Biochemist: The target is LolA, the outer membrane lipoprotein carrier protein, from Eubacteriales: MKKIAFFLPLMLLFAGCTAQEPAAENIREHFDTLAGFAAHVKIFSDFGNSALEYELDYAYNREGSDHLVLTAPEPVAGIEATIDGEESFLLRYGGAELEDGMPPVRGVTPADGVYWLLRELRESEPLELWGEPVNGTPALVLRYEGEADGVTVMRQVWLTKDGLQPLCAEVYADGTRALLITFSDYREGAALPEPISEQPAEPGAEAAPEQAGPPAE

The starting design is a 67-residue minibinder: RRRRDDDDDDDRRRLFLRLAFYALALFRGGDDDAEEALAFFEDILENGADFDEEEMEEILERFRRRR

The predicted pose of the binder on its target:
Amino acid sequence: MKKIAFFLPLMLLFAGCTAQEPAAENIREHFDTLAGFAAHVKIFSDFGNSALEYELDYAYNREGSDHLVLTAPEPVAGIEATIDGEESFLLRYGGAELEDGMPPVRGVTPADGVYWLLRELRESEPLELWGEPVNGTPALVLRYEGEADGVTVMRQVWLTKDGLQPLCAEVYADGTRALLITFSDYREGAALPEPISEQPAEPGAEAAPEQAGPPAE
Amino acid sequence: RRRRDDDDDDDRRRLFLRLAFYALALFRGGDDDAEEALAFFEDILENGADFDEEEMEEILERFRRRR
């Protein structure tokens, strides 16, 4: 009997807090503690008189580099990238590798736009935060402004209100939209790409023990 | 023997990767070399890879040093 009464006041307090709106700190904490996610991503890249649309599968793991695999258009399908922001940008395709460069302006290109968007969600205070629906889905909208490599960068990101999942984002460089990023099939959890699933693990062979035993997955 | 087909494919893939890198990492309006490389890459994406390695190398050579 006492526990029922205790739970009732506690639930009312929680309902009051969550009904108001998530604070920017709660959004930062959500992304800073996120173990990982996988999603399908479309990136529309606008470059003067040309515009290209890429599709890719993106994997974030908090304890590793970000990883993507291009899926469209067909000529680039299967190109992989491993991104560690300021440290490295590695491309792979059919056994060939390229590790020669970094985007000259951080976070305004298809190569690293998602990486730096996620960094901003984890680390920055938005200039504005408001709610609006996106295609019938309740959404939070965050607008960030800053500079990267001498370029004024504005990011605007739409998150689901329930679960804070990315829906889409726009990246502006010096007042012109450089990227439109759209997320689908968003799934949270430790998304470990191929390396572990490709090789059965031996006990004591550093590979995950679940590979050596009955698979949990 | 015909083993050189595999090495030729590897060389072509590296060249394509360099072009893809510049297209994926480019941020420069008003650079004629950047616009030409992007137009070349766009043509590959829309029409398939119907160009030889010499043409690709020539474009990438103009990119080797950005200004």
């Amino acid at each position: 009997m006492k526990k029922i009464a205790f739970f009732l006041p506690l639930m009312l307090l929680f309902a009051g807090c969550t009904a108001q709106e998530p604070a920017a700190e709660n959004i930062r904490e959500h992304f800073d503690t996120l173990a990982g996610f996988a999603a399908h991503v479309k990136i529309f890249s606008d470059f003067g008189n040309s515009a290209l649309e890429y599709e890719l599968d993106y994997a974030y793991n908090r304890e590793g580099s970000d990883h993507l695999v291009l899926t469209a258009p067909e000529p680039v399908a299967g190109i992989e990238a491993t991104i560690d922001g300021e440290e490295s940008f590695l491309l792979r395709y059919g056994g060939a590798e390229l590790e020669d460069g970094m985007p000259p302006v951080r976070g305004v290109t298809p190569a690293d736009g998602v990486y730096w968007l996620l960094r901003e969600l984890r680390e920055s205070e938005p200039l504005e935060l408001w709610g609006e629906p996106v295609n019938g889905t309740p959404a939070l909208v965050l607008r960030y402004e800053g500079e990267a490599d001498g370029v004024t960068v504005m990011r605007q990101v739409w998150l689901t209100k329930d679960g804070l999942q990315p829906l889409c984002a726009e990246v502006y460089a010096d007042g012109t939209r450089a990227l439109l990023i759209t997320f689908s099939d968003y799934r949270e959890g430790a998304a470990l790409p191929e390396p572990i699933s490709e090789q059965p693990a031996e006990p004591g062979a550093e590979a995950a023990p679940e590979q050596a035993g009955p698979p949990a997955e | 023997r015909r083993r050189r087909d595999d090495d030729d494919d590897d060389d072509r893939r590296r060249l394509f990767l360099r072009l893809a890198f510049y297209a994926l990492a480019l941020f420069r309006g008003g650079d004629d070399d950047a616009e030409e490389a992007l137009a070349f890459f766009e043509d590959i994406l829309e029409n398939g890879a119907d160009f030889d390695e010499e043409e690709m190398e020539e474009i990438l050579e103009r990119f080797r040093r950005r200004r």

How does it sit?

Structural biologist: Every structure and binding effect here is computed rather than measured. The binder's first helix lays F16, L17, F21 and L24 across a largely hydrophobic surface that includes target L70, I79, F89, L91 and L98. The backbone of binder L24 hydrogen-bonds to target T109 and A111. In the following loop, F27 reaches target V105, V108 and V151, while the second helix covers target F47, L52 and P73.

Biochemist: In the model, does the swap R28->K tighten or loosen the complex?

Structural biologist: It loosens it greatly, so the start remains our baseline. Binder R28, in the loop, only grazes target F47, yet the lysine design cannot be placed reliably. That faint contact doesn't explain the loss.

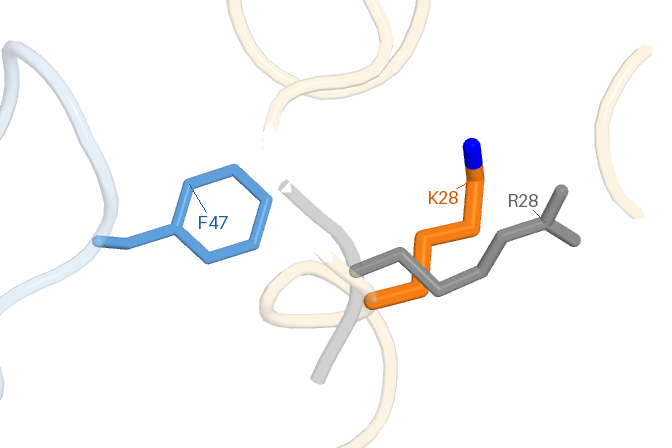
R28->K laid onto the earlier pose near target F47, with the old side chain gray, the new one orange and the target blue. Only one of the repeated predictions is pictured each time, with dashes for its possible hydrogen bonds; some don't hold up in repeat predictions, and the text doesn't count them.

Biochemist: Is F16->L + A25->T a poorer binder than the baseline?

Structural biologist: No, it is predicted to bind better and becomes the baseline. Both swaps are in the first helix. F16 lies against target P75, V76 and I79, whereas leucine meets I79 and Y93. Threonine keeps alanine's contact with target P103. Elsewhere, binder L26 and R28 settle against target F47, while binder F41 leaves target Y54 and V76. Neither swap can be credited alone.

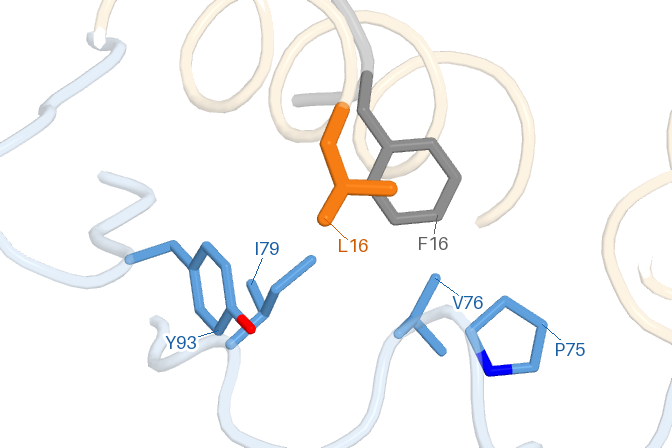
F16->L with target P75, V76, I79 and Y93.

Biochemist: Where does F27->A stand relative to the baseline?

Structural biologist: Behind it in predicted binding. The loop's phenylalanine rests on target V105, V108 and A173, while alanine merely brushes target F47, V108 and T109. A methyl group is probably too small to cover this hydrophobic patch.

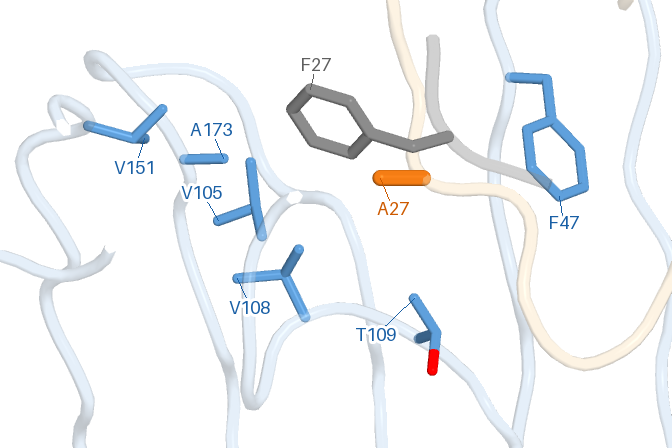
F27->A with target F47, V105, V108, T109, V151 and A173.

Biochemist: What would you expect from F41->Y + L45->F?

Structural biologist: Weaker binding, likely. In the second helix, position 41 touches target L52 with either ring. Phenylalanine at 45 keeps leucine's contact with target P73 and adds P75 and V76. The wider contact doesn't account for the decline, and neither swap is kept.

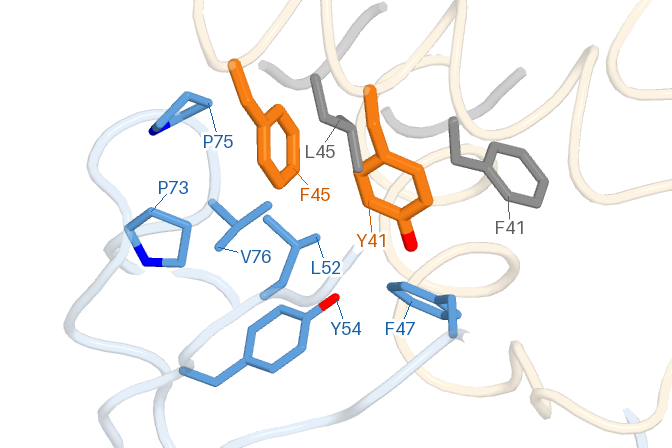
F41->Y + L45->F with target F47, L52, Y54, P73, P75 and V76.

Biochemist: Does E35->H undermine what the baseline does well?

Structural biologist: Yes, predicted binding falls. E35, in the binder's second helix, has no lasting target contact, and histidine only skims target N49. The swap removes a negative charge, but the contacts offer no clear cause.

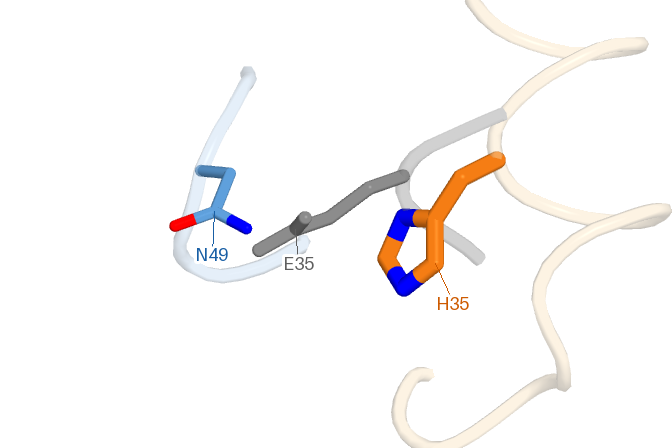
E35->H near target N49, with the old binder laid onto the new pose.

Biochemist: Does A20->R + F21->L + E35->L + L45->I tighten or loosen the modelled complex?

Structural biologist: It loosens it severely, leaving no trustworthy pose. In the baseline, A20 sits close to target V76, I79 and L91, and F21 lies on target F89, L91, L98 and G101. E35 has no stable partner, and L45 meets target P73. Putting a long, charged arginine among hydrophobic residues could be costly, as could losing the ring at 21, but the effects can't be separated.

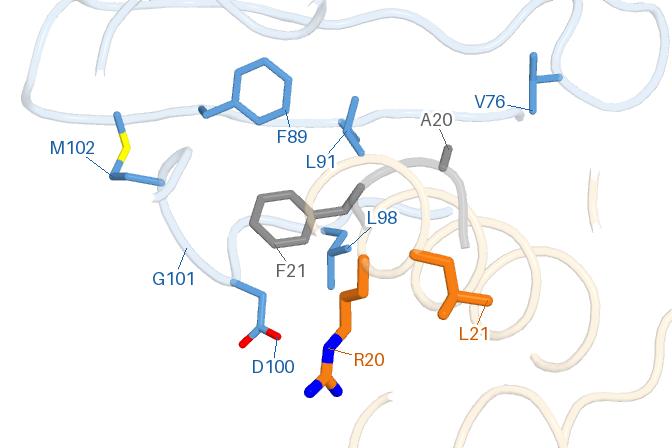
A20->R and F21->L laid onto the earlier pose, with target residues including V76, F89, L91 and L98.

Biochemist: Is L24->M + R28->N + L38->F + E42->Y a poorer binder than the baseline?

Structural biologist: No, a better one by prediction, and all four swaps carry forward. Methionine at 24 keeps leucine's backbone hydrogen bonds and its contacts with target Y54, L70 and A111, and its longer, flexible chain also reaches F89 and P110. Asparagine at 28 stays against target F47 but lacks arginine's hydrogen bond to that backbone.

In the second helix, F38 adds target A51 to leucine's partners F47, S50 and L52. Y42 trades glutamate's hydrogen bond to target S50 for packing along S50, A51 and L52. Broad rings may suit this stretch of strand, though the gain belongs to the set.

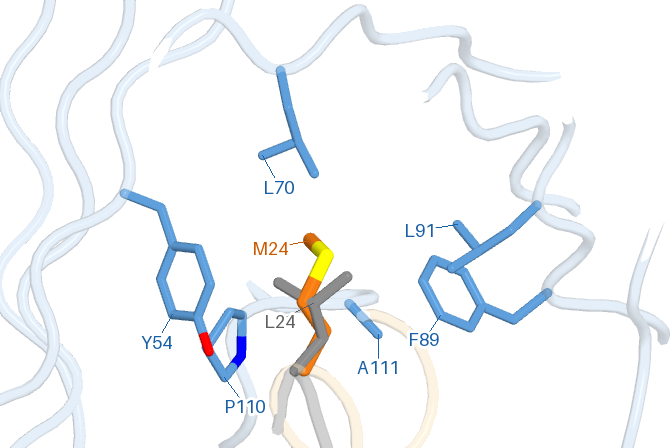
L24->M with target Y54, L70, F89, L91, P110 and A111.

Biochemist: Where does R13->F + F27->A stand against that baseline?

Structural biologist: Far behind, in the prediction. Position 13, in the first helix, leans on target Y93 with either side chain. At 27, the ring's contacts with target V105, V108, V151 and A173 give way to just V108 and T109. That fits the earlier loss with alanine, although the swap at 13 may contribute.

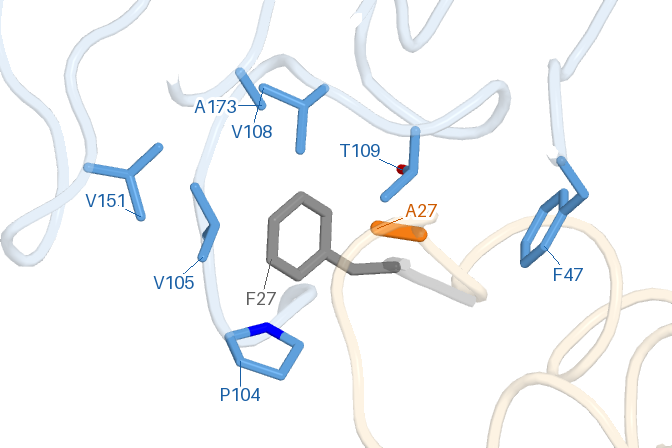
F27->A with target residues including V105, V108, T109, V151 and A173.

Biochemist: What should I expect from R13->N + L16->M + F27->Y + F38->T?

Structural biologist: Expect weaker binding. Binder N13 still meets target Y93, and M16 rests on target P75, which leucine only brushes. Tyrosine at 27 keeps most of the patch but exchanges target V151 for T109. Threonine at 38 holds only target F47, giving up S50, A51 and L52. Uncovering that strand is a plausible cost, as is bringing a hydroxyl near the valines, but neither is isolated.

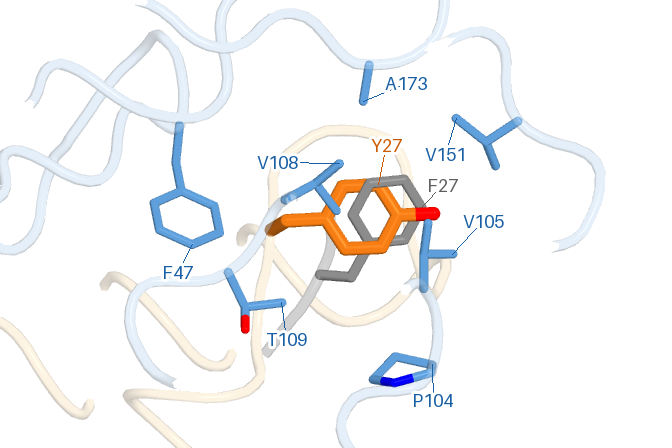
F27->Y with target residues including V105, V108, T109, V151 and A173.

Biochemist: Does Y22->R undermine the baseline?

Structural biologist: No, it keeps pace in the model, though the baseline retains tyrosine. Y22, in the first helix, touches and hydrogen-bonds to target D100. Arginine finds no stable partner, despite its complementary charge. Other contacts rearrange, including a new hydrogen bond from binder R14 to the backbone of target E97, which may offset the loss.

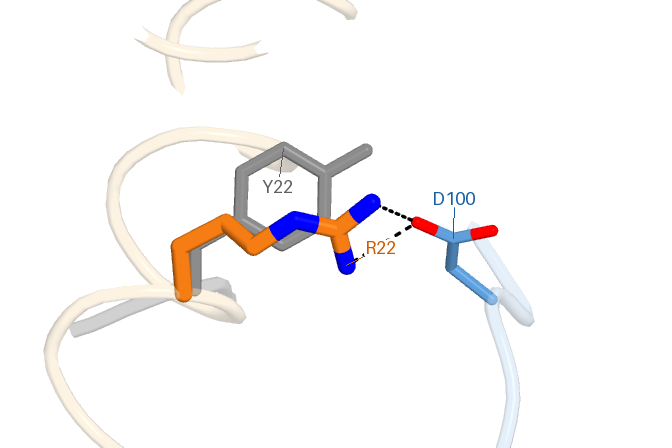
Y22->R with target D100.

Biochemist: Does F27->P tighten or loosen the computed complex?

Structural biologist: It loosens it. Proline touches target P104 in place of V105, V108, V151 and A173. The neighbouring binder N28 also moves from target F47 to R177 and A178. Proline probably both lacks the reach for the patch and redirects the loop by restricting its backbone.

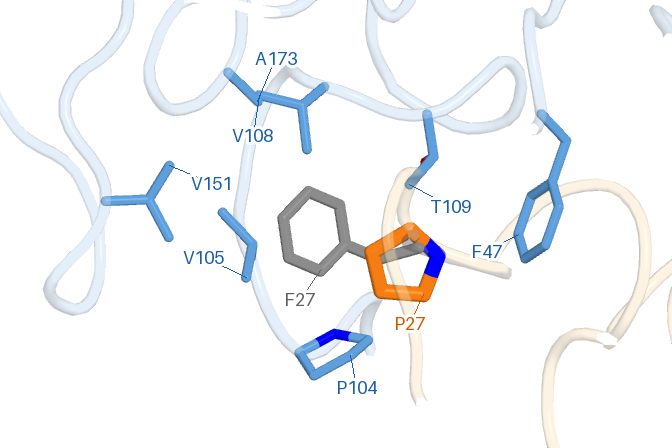
F27->P with target residues including F47, P104, V105, V108, V151 and A173.

Biochemist: Is F27->P + F41->Y + D52->T + R64->D a poorer binder than the baseline?

Structural biologist: Yes, it is predicted to be much poorer. Proline again leaves the patch for target P104. Position 41 goes from grazing target L52 to resting on V76. Binder loop position 52 has no regular contact either way, and aspartate at 64, in the third helix, loses arginine's light touch on target D100. The pose shifts, and binder Y22 loses its hydrogen bond to D100. Proline is a likely contributor, given its effect alone.

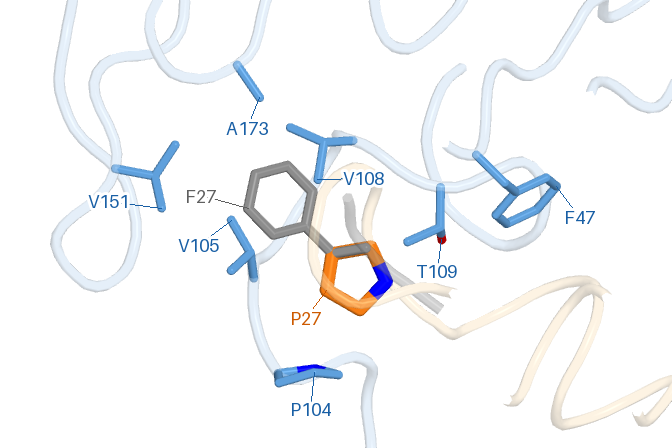
F27->P with target residues including P104, V105, V108, V151 and A173.

Biochemist: Where does F51->Y stand relative to the baseline?

Structural biologist: Ahead in predicted binding, so it becomes the baseline. The swap adds a hydroxyl in the loop after the second helix, where neither ring stays in contact with the target. Binder R13 gains target G94 and binder L45 loses target V76, but these changes don't explain the improvement.

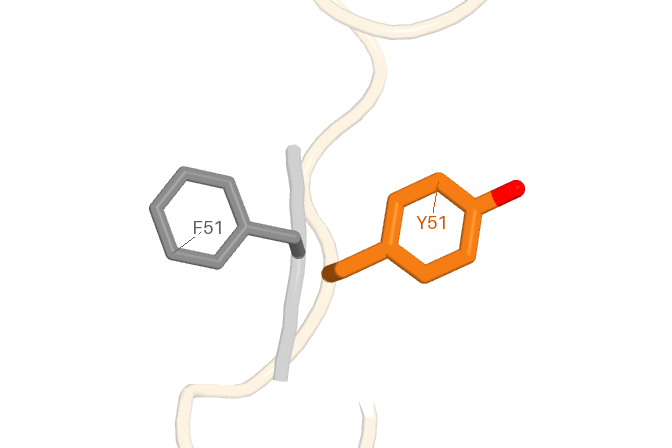
F51->Y, with no target residue close enough to draw.

Biochemist: What would you expect from F27->P on this baseline?

Structural biologist: Expect much weaker binding. Proline again exchanges the whole hydrophobic patch for target P104. Binder N28 gains a hydrogen bond to the backbone of target R177 and contact with A178, apparently too little to replace the ring.

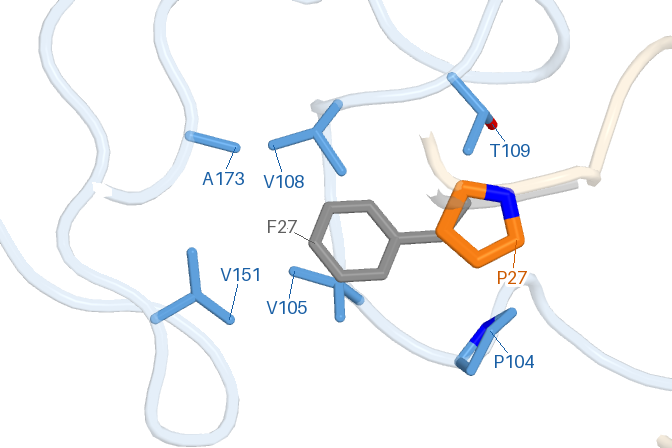
F27->P with target P104, V105, V108, T109, V151 and A173.

Biochemist: Does L17->F + A23->G + F38->Q + L45->I undermine the baseline?

Structural biologist: Yes, badly, in the model. Binder L17 nestles among target I79, L91, R92, Y93, A96, E97 and L98, whereas phenylalanine keeps only I79 and Y93, perhaps because it is too bulky. Glycine at 23 brushes target F47 instead of Y54 and may destabilize the first helix. Glutamine at 38 retains only target F47, while isoleucine at 45 preserves leucine's contacts. The whole pose shifts, so no single swap can be blamed.

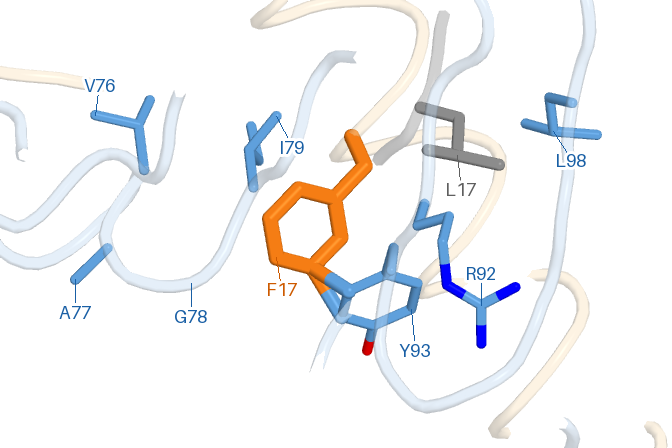
L17->F with target V76, A77, G78, I79, R92, Y93 and L98.

Biochemist: Which design is best overall?

Structural biologist: The one carrying F16->L + L24->M + A25->T + R28->N + L38->F + E42->Y + F51->Y. It is predicted to bind far better than the start, with a confidently modelled interface. Its sequence is: RRRRDDDDDDDRRRLLLRLAFYAMTLFNGGDDDAEEAFAFFYDILENGADYDEEEMEEILERFRRRR

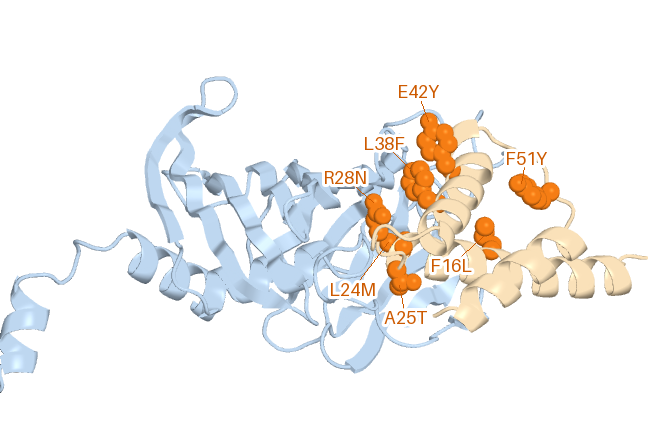
The final complex, with the target pale blue, the binder pale orange and side chains that differ from the start as orange spheres.

Biochemist: So what does this target want from a binder?

Structural biologist: The predictions favor well-fitted hydrophobic side chains in three areas. The clearest is phenylalanine at binder position 27, against target V105, V108, V151 and A173. On the first helix, they favor leucines at 16 and 17, a small residue at 20, a ring at 21 and methionine at 24, whose backbone bonds to target T109 and A111. On the second, they favor aromatics at 38 and 42 over target A51 and L52, with leucine at 45. These helix preferences are less certain because they come from combined swaps.

The predictions argue against alanine or proline at 27 and, more tentatively, extra bulk at 17, charge at 20 or polar residues at 38. Position 22 tolerates arginine. Positions with little or no contact still matter: lysine at 28 and histidine at 35 are disfavored, while tyrosine at 51 is favored.